# Fitting a minibinder to a staphylococcal DUF1108 protein

The surface this binder covers runs from a helix, where acidic side chains sit among aromatic and greasy ones, across to a strand and its neighbouring loop. It belongs to a DUF1108 family protein from Staphylococcus, and the binder is a 71-residue minibinder with two helices. Every structure and binding effect here is computed, not measured.

Target (possibly one domain of the protein): MYFKEGKQINQIIEIEGFKLRKQVIREKYKVRVIVLTMDYNYVDEVTVTSETDIDAAEEVLMQSVYDYIRYETDELDKIIACFTKG

Starting binder: HKKLSPKELEAFRKELEEFLKGFKEIQARRTVRAAENSGDPAKTARVKKRNEESYNRLKKRADEALERAAN

Modelled complex:
Amino acid sequence: MYFKEGKQINQIIEIEGFKLRKQVIREKYKVRVIVLTMDYNYVDEVTVTSETDIDAAEEVLMQSVYDYIRYETDELDKIIACFTKG
Amino acid sequence: HKKLSPKELEAFRKELEEFLKGFKEIQARRTVRAAENSGDPAKTARVKKRNEESYNRLKKRADEALERAAN
Repeated sequence: MYFKEGKQINQIIEIEGFKLRKQVIREKYKVRVIVLTMDYNYVDEVTVTSETDIDAAEEVLMQSVYDYIRYETDELDKIIACFTKG
Repeated sequence: HKKLSPKELEAFRKELEEFLKGFKEIQARRTVRAAENSGDPAKTARVKKRNEESYNRLKKRADEALERAAN
């Protein structure tokens, strides 16, 4: 239990073909889950104070990350392609 | 590279403006509201900053696409 406090797990995740960084940081009284771009730009985060809330909080986080991808990449690219056929 | 007529460019510009407006009025507001509901002022500040940076990147991409389509 002591060794889990302050432990940071870093992984690369893929959503809709886009790679992102997910960091899970276990602190004394909370767990923070943070999503960044591959260039380390902040996307979103959630914090939970109970282990039983982690899965639900991550679901909400992943929906927010999905919306970020849509607005930062996919939706604009679709508009551009519609008018330029590319 | 396809070059757009003036009428096509105006339609393209209008669609890009509607997209940027939707980001500001809908997506950015929604994410700030969610951050405020979390009760964490530091997170709210980070989300506001991210939204501002995202808008600037999106606007730059839109402007570049318009310039490319005009030339």

Each step makes one or more swaps in the reference, the best binder so far. Swaps carry forward only when the variant becomes the new reference.

## Between the target's strand and helix

Q: Binder Arg30 only grazes target Asp67. What happens to affinity with p.Arg30Gln?

A: Predicted affinity falls. Gln30 hydrogen-bonds to the backbone of target Val43 and rests on Tyr68, but the pose shifts and binder Lys43 loses its salt bridge to target Asp44. In this setting, the trade seems not to pay.

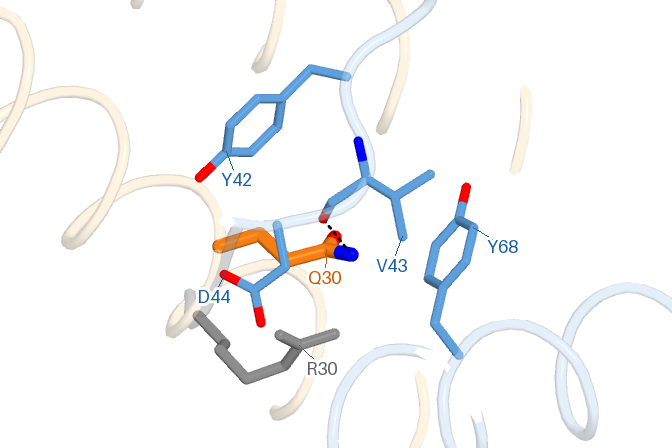
The p.Arg30Gln swap near target Tyr42, Val43, Asp44 and Tyr68, with the old binder overlaid on the new pose, the old side chain gray, the new one orange and target residues blue. Each close-up shows one of several predicted models, with close polar atoms joined by dashes; some don't hold up in repeat predictions, and the text doesn't count them.

Q: Binder Lys24 has no steady partner, Lys43 holds target Asp44 and Glu45, and Leu58 lies against target Glu72 and Leu76. Would binding stay the same with p.Lys24Glu, p.Lys43Tyr and p.Leu58His?

A: No, it is predicted to decrease. Glu24 stays unengaged, Tyr43 hydrogen-bonds to target Arg32 and Glu45, and His58 to the backbone of target Tyr71 and Glu72. The pose moves again, and no single swap can be blamed.

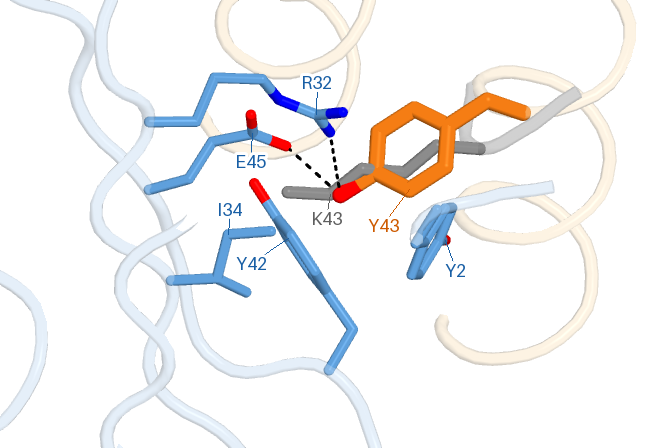
The p.Lys43Tyr swap near target Arg32, Tyr42 and Glu45, with the old binder overlaid on the new pose.

Q: Binder Phe23 brushes target Tyr71, Arg30 grazes target Asp67, and Leu58 meets target Glu72 and Leu76. Are p.Phe23Leu, p.Arg30Gln and p.Leu58His tolerated together?

A: Yes, and predicted affinity even improves, making this the reference. In a shifted pose, Leu23 packs against target Tyr71, His58 hydrogen-bonds to that residue's backbone, and Gln30 to the backbone of target Val43. Since Gln30 alone does worse, the benefit probably depends on its companions.

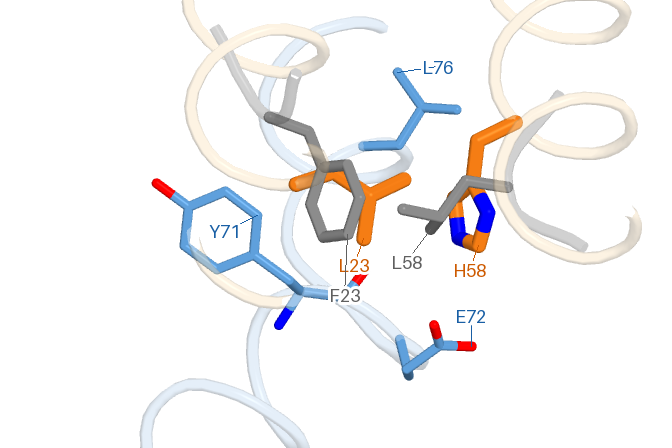
The p.Leu58His and p.Phe23Leu swaps beside target Tyr71, Glu72 and Leu76.

Q: Binder Asn37 touches target Glu45 and hydrogen-bonds to Thr47, while binder Lys24 and Glu53 have no regular partners. Are p.Lys24Glu, p.Asn37His and p.Glu53Ala a good idea or a bad one?

A: A bad one, as modelled binding drops. His37 keeps the bond and adds target Val46, while Glu24 and Ala53 stay unengaged. Binder His58 loses its backbone bond, but the cause is unclear.

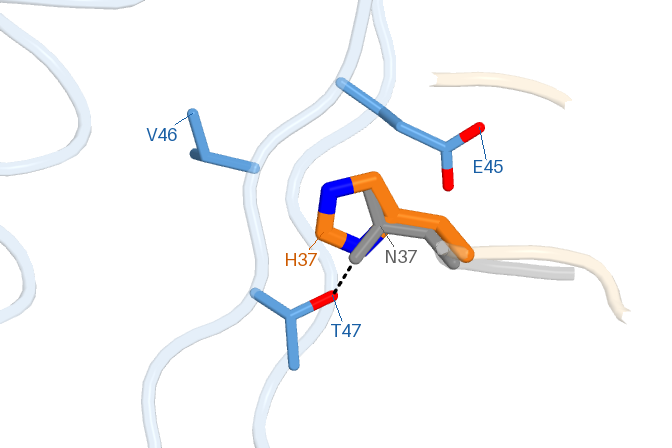
The p.Asn37His swap beside target Glu45, Val46 and Thr47.

## Along the target's helix

Q: Binder Phe12 covers target Ile79, Ile80, Phe83 and Thr84. Binder Phe19 covers target Tyr71, Glu75, Leu76 and Ile79, and His58 sits by target Tyr71, Glu72 and Leu76. What would you anticipate from p.Phe12Leu, p.Phe19Tyr and p.His58Lys?

A: Essentially no predicted change, so the reference stays. Leu12 reaches only target Phe83, but Tyr19 adds a bond to the target's Tyr71 backbone and Lys58 a salt bridge to its Glu72. Polar gains may offset lost packing.

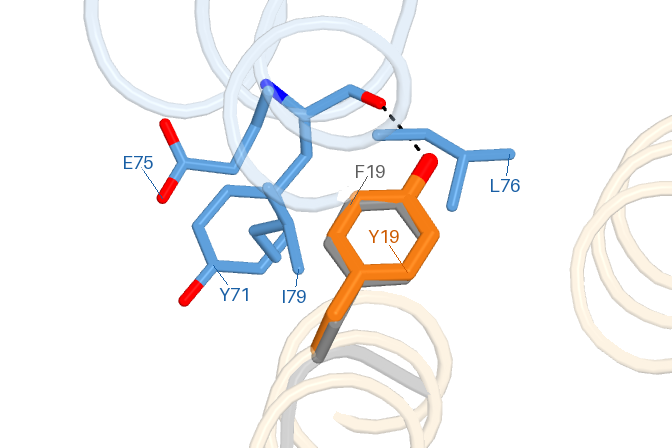
The p.Phe19Tyr swap among target Tyr71, Glu75, Leu76 and Ile79.

Q: Binder Arg68 makes no lasting target contact. Would p.Arg68Glu be a gain or a loss?

A: A predicted loss. Glu68 has no partner either, though elsewhere binder Phe12 leaves target Ile79 and binder Arg29 leaves target Ser64. Local contacts don't explain it.

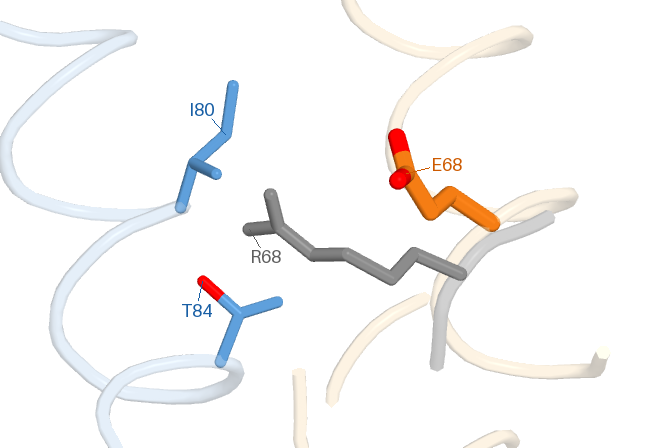
The p.Arg68Glu swap near target Ile80 and Thr84.

Q: Binder Gln27 has no steady partner in this reference. What does p.Gln27His do to affinity?

A: Predicted affinity holds steady, and the swap is not kept. His27 hydrogen-bonds to target Glu72 while binder His58 loses its backbone bond, perhaps an even exchange.

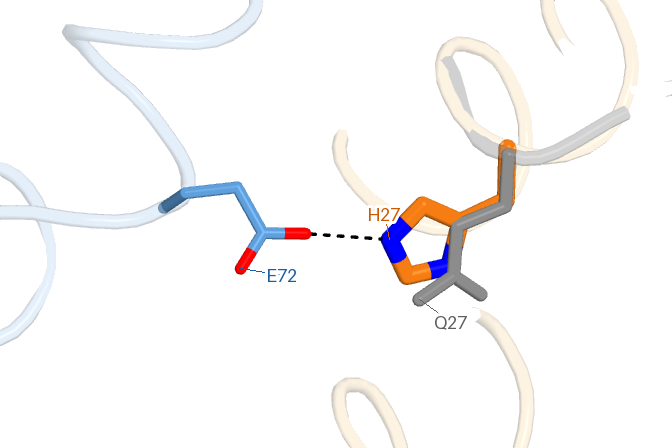
The p.Gln27His swap beside target Glu72.

Q: Binder Phe19 lies across the target helix, Arg50 bonds to the backbone of target Tyr42, and Arg61 touches target Leu76 and pairs with Asp77. Would p.Phe19Lys, p.Arg50Tyr and p.Arg61Asn leave binding unchanged?

A: No, it is predicted to fall sharply. Lys19 pairs with target Glu75 but nears the positive Arg70. Tyr50 contacts target Asn41 and Tyr68 instead, and Asn61 just skims target Ile80. Charge amid greasy residues and the missing Asp77 salt bridge are both plausible costs.

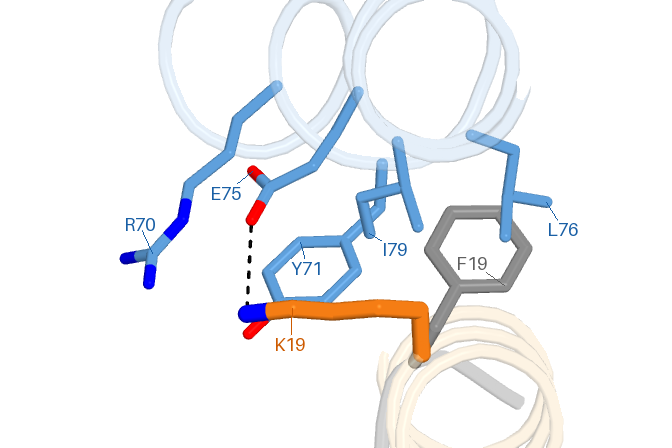
The p.Phe19Lys swap among target Arg70, Tyr71, Glu75, Leu76 and Ile79.

## Around target Tyr42 and Phe83

Q: Binder Leu4 rests on target Phe83, Ala34 nestles against target Tyr42 with a backbone hydrogen bond, and Ala62 grazes target Leu76. Are p.Leu4Val, p.Ala34Ser and p.Ala62Leu tolerated?

A: No, much predicted affinity is lost. None of the new residues holds a contact, and in the shifted pose binder Phe12 leaves target Ile79 and Ile80. The hydrophobic fit seems disrupted, though the responsible swap is unknown.

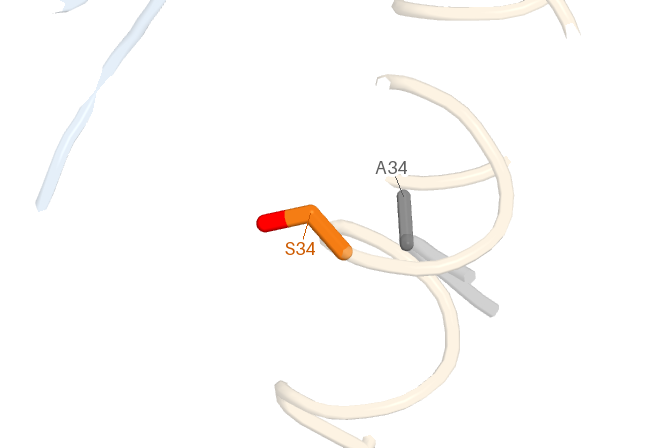
The p.Ala34Ser swap, with the old binder overlaid on the new pose and no target residue close enough to draw.

Q: Binder Arg33 forms a salt bridge with target Asp44. Is p.Arg33Trp a good idea or a bad one?

A: A bad one, with a steep drop in computed binding. Trp33 lies on target Glu45 and Val46, and binder Ala34 loses its packing on target Tyr42. A bulky neutral ring apparently cannot replace arginine's charge pairing.

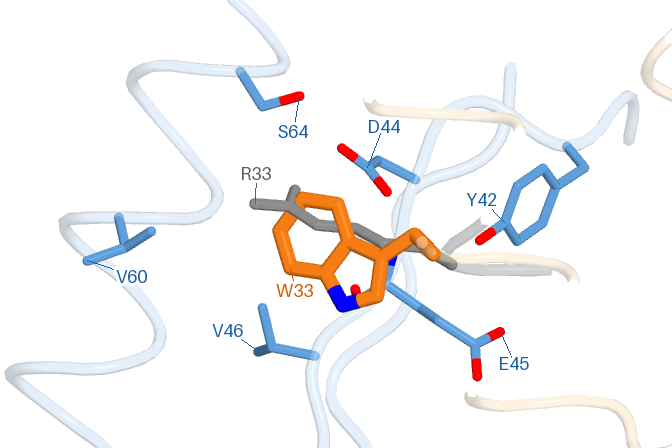
The p.Arg33Trp swap near target Tyr42, Asp44, Glu45 and Val46.

Q: Binder Gln27 and Arg68 lack steady partners, and Asn37 meets target Glu45 and Thr47. What would you expect from p.Gln27His, p.Asn37His and p.Arg68Glu together?

A: A predicted improvement, and this becomes the reference. His27 bonds to target Glu72, and Glu68 stays free. His37 now hydrogen-bonds to target Arg32 and Glu45 and packs against Ile34 and Tyr42. That new seat may help, but none of these swaps wins in its earlier setting, so credit goes to the combination.

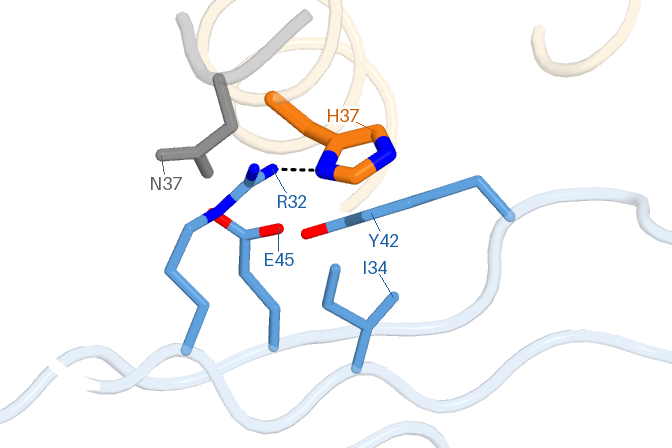
The p.Asn37His swap among target Arg32, Ile34, Tyr42 and Glu45, with the old binder overlaid on the new pose.

Q: Binder Leu4, in a loop, leans on target Phe83. Is p.Leu4Tyr a gain or a loss?

A: A large predicted loss. Tyr4 still touches Phe83, but binder Ala11 no longer does, and binder Phe12 leaves target Ile79. The bigger ring may crowd its neighbours off the patch.

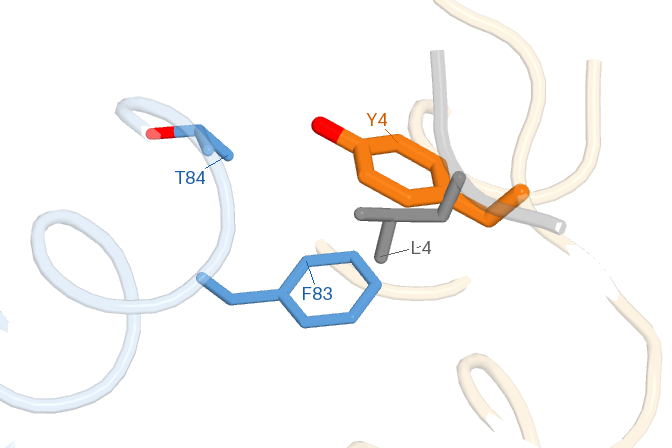
The p.Leu4Tyr swap beside target Phe83 and Thr84.

Q: Binder Phe12 spans the patch around target Phe83, Leu23 touches target Tyr71, and Arg33 holds target Tyr42 and Asp44. What happens with p.Phe12Leu, p.Leu23Phe and p.Arg33Lys?

A: Predicted affinity falls a long way. Leu12 keeps only Phe83, Phe23 still meets Tyr71, and Lys33 loses both partners. Leu12 also appears in a neutral variant, so suspicion leans toward the lost salt bridge, without proof.

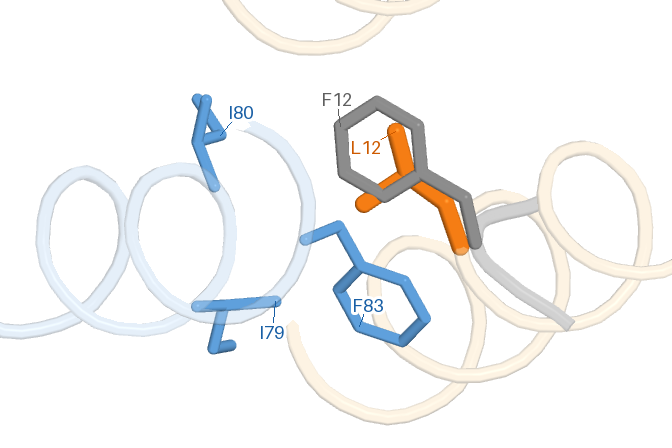
The p.Phe12Leu swap beside target Ile79, Ile80 and Phe83, with the old binder overlaid on the new pose.

## Target Leu76 and the loop beside the strand

Q: Binder Ala62 makes glancing contact with target Leu76. Would binding be the same with p.Ala62Arg?

A: No, it is predicted to decrease greatly. The complex cannot be placed reliably, so the new contacts are unknown. There may be too little room for a long side chain.

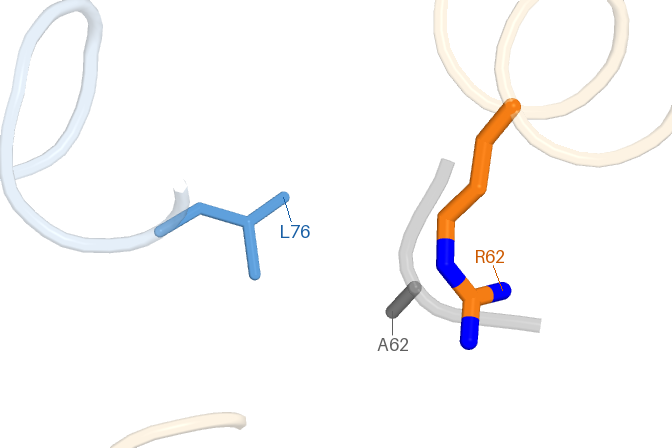
The p.Ala62Arg swap near target Leu76, with the variant overlaid on the earlier design's pose.

Q: Binder Lys43 has no lasting contact in this reference. Is p.Lys43Tyr tolerated?

A: Yes, and predicted affinity improves, giving a new reference. Tyr43 packs against target Tyr42 and hydrogen-bonds to the backbone of Tyr40 and Tyr42, while binder Arg50 gains a bond to target Asn41. Unlike in the second step, the tyrosine displaces no salt bridge and engages the loop backbone, which may explain the difference.

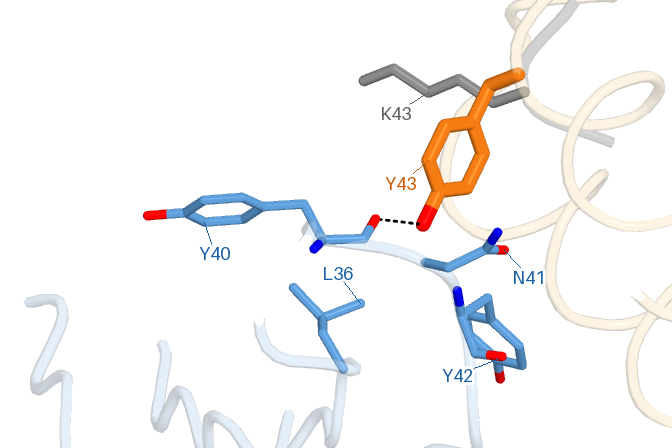
The p.Lys43Tyr swap beside target Leu36, Tyr40, Asn41 and Tyr42.

Q: Binder Ala34 sits against target Tyr42. Is p.Ala34Lys a good idea or a bad one?

A: A bad one, as modelled binding plunges. Lys34 still touches Tyr42 but approaches the target's positive Arg32. The pose shifts and binder His37 loses target Arg32 and Ile34, so bulk and repulsion probably both count.

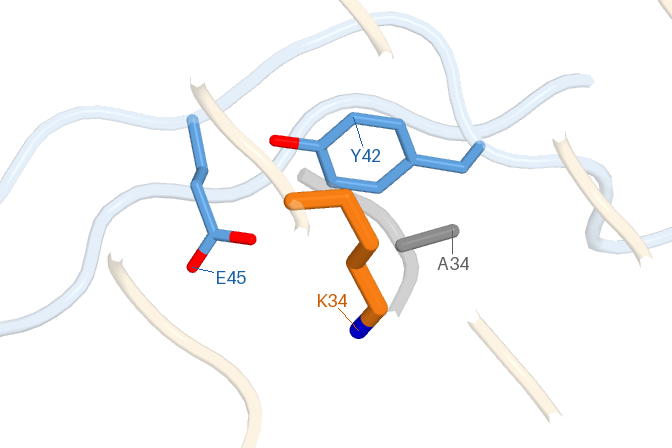
The p.Ala34Lys swap near target Tyr42 and Glu45.

## What this surface wants

The best design carries p.Phe23Leu, p.Gln27His, p.Arg30Gln, p.Asn37His, p.Lys43Tyr, p.Leu58His and p.Arg68Glu. It is predicted to bind far better than the start, with a confidently modelled interface.

Final binder: HKKLSPKELEAFRKELEEFLKGLKEIHARQTVRAAEHSGDPAYTARVKKRNEESYNRHKKRADEALEEAAN

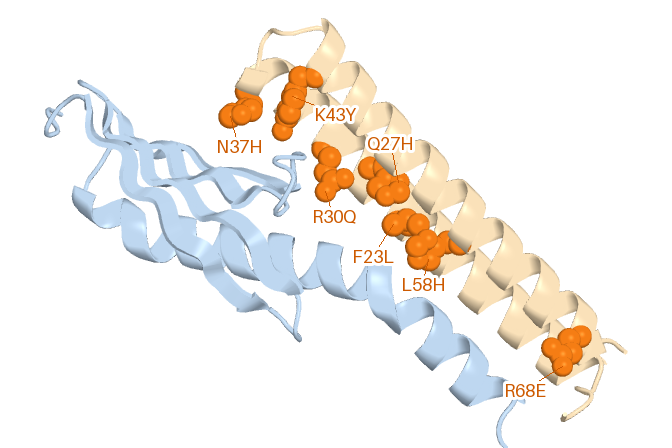
The whole final complex, with the target pale blue, the binder pale orange and side chains that differ from the start as orange spheres.

Along the target helix, the predictions favor hydrophobic cover from Tyr71 to Phe83, supplied by binder Leu4, Phe12, Phe19 and Leu23. Hydrogen-bond donors and positive charges suit the acids alongside: binder His27, Arg57 and His58 around target Glu72, and binder Arg61 at target Asp77.

At the strand and loop, they favor binder Arg33 paired with target Asp44, and Gln30 bonded to the target backbone. Binder Ala34, His37 and Tyr43 supply a small side chain and rings around target Tyr42.

The predictions argue against enlarging binder Ala34 or Ala62, putting tyrosine at position 4, or giving up Arg33. Several retained swaps look favorable only in the right company, so each is best judged in the pose its neighbours create.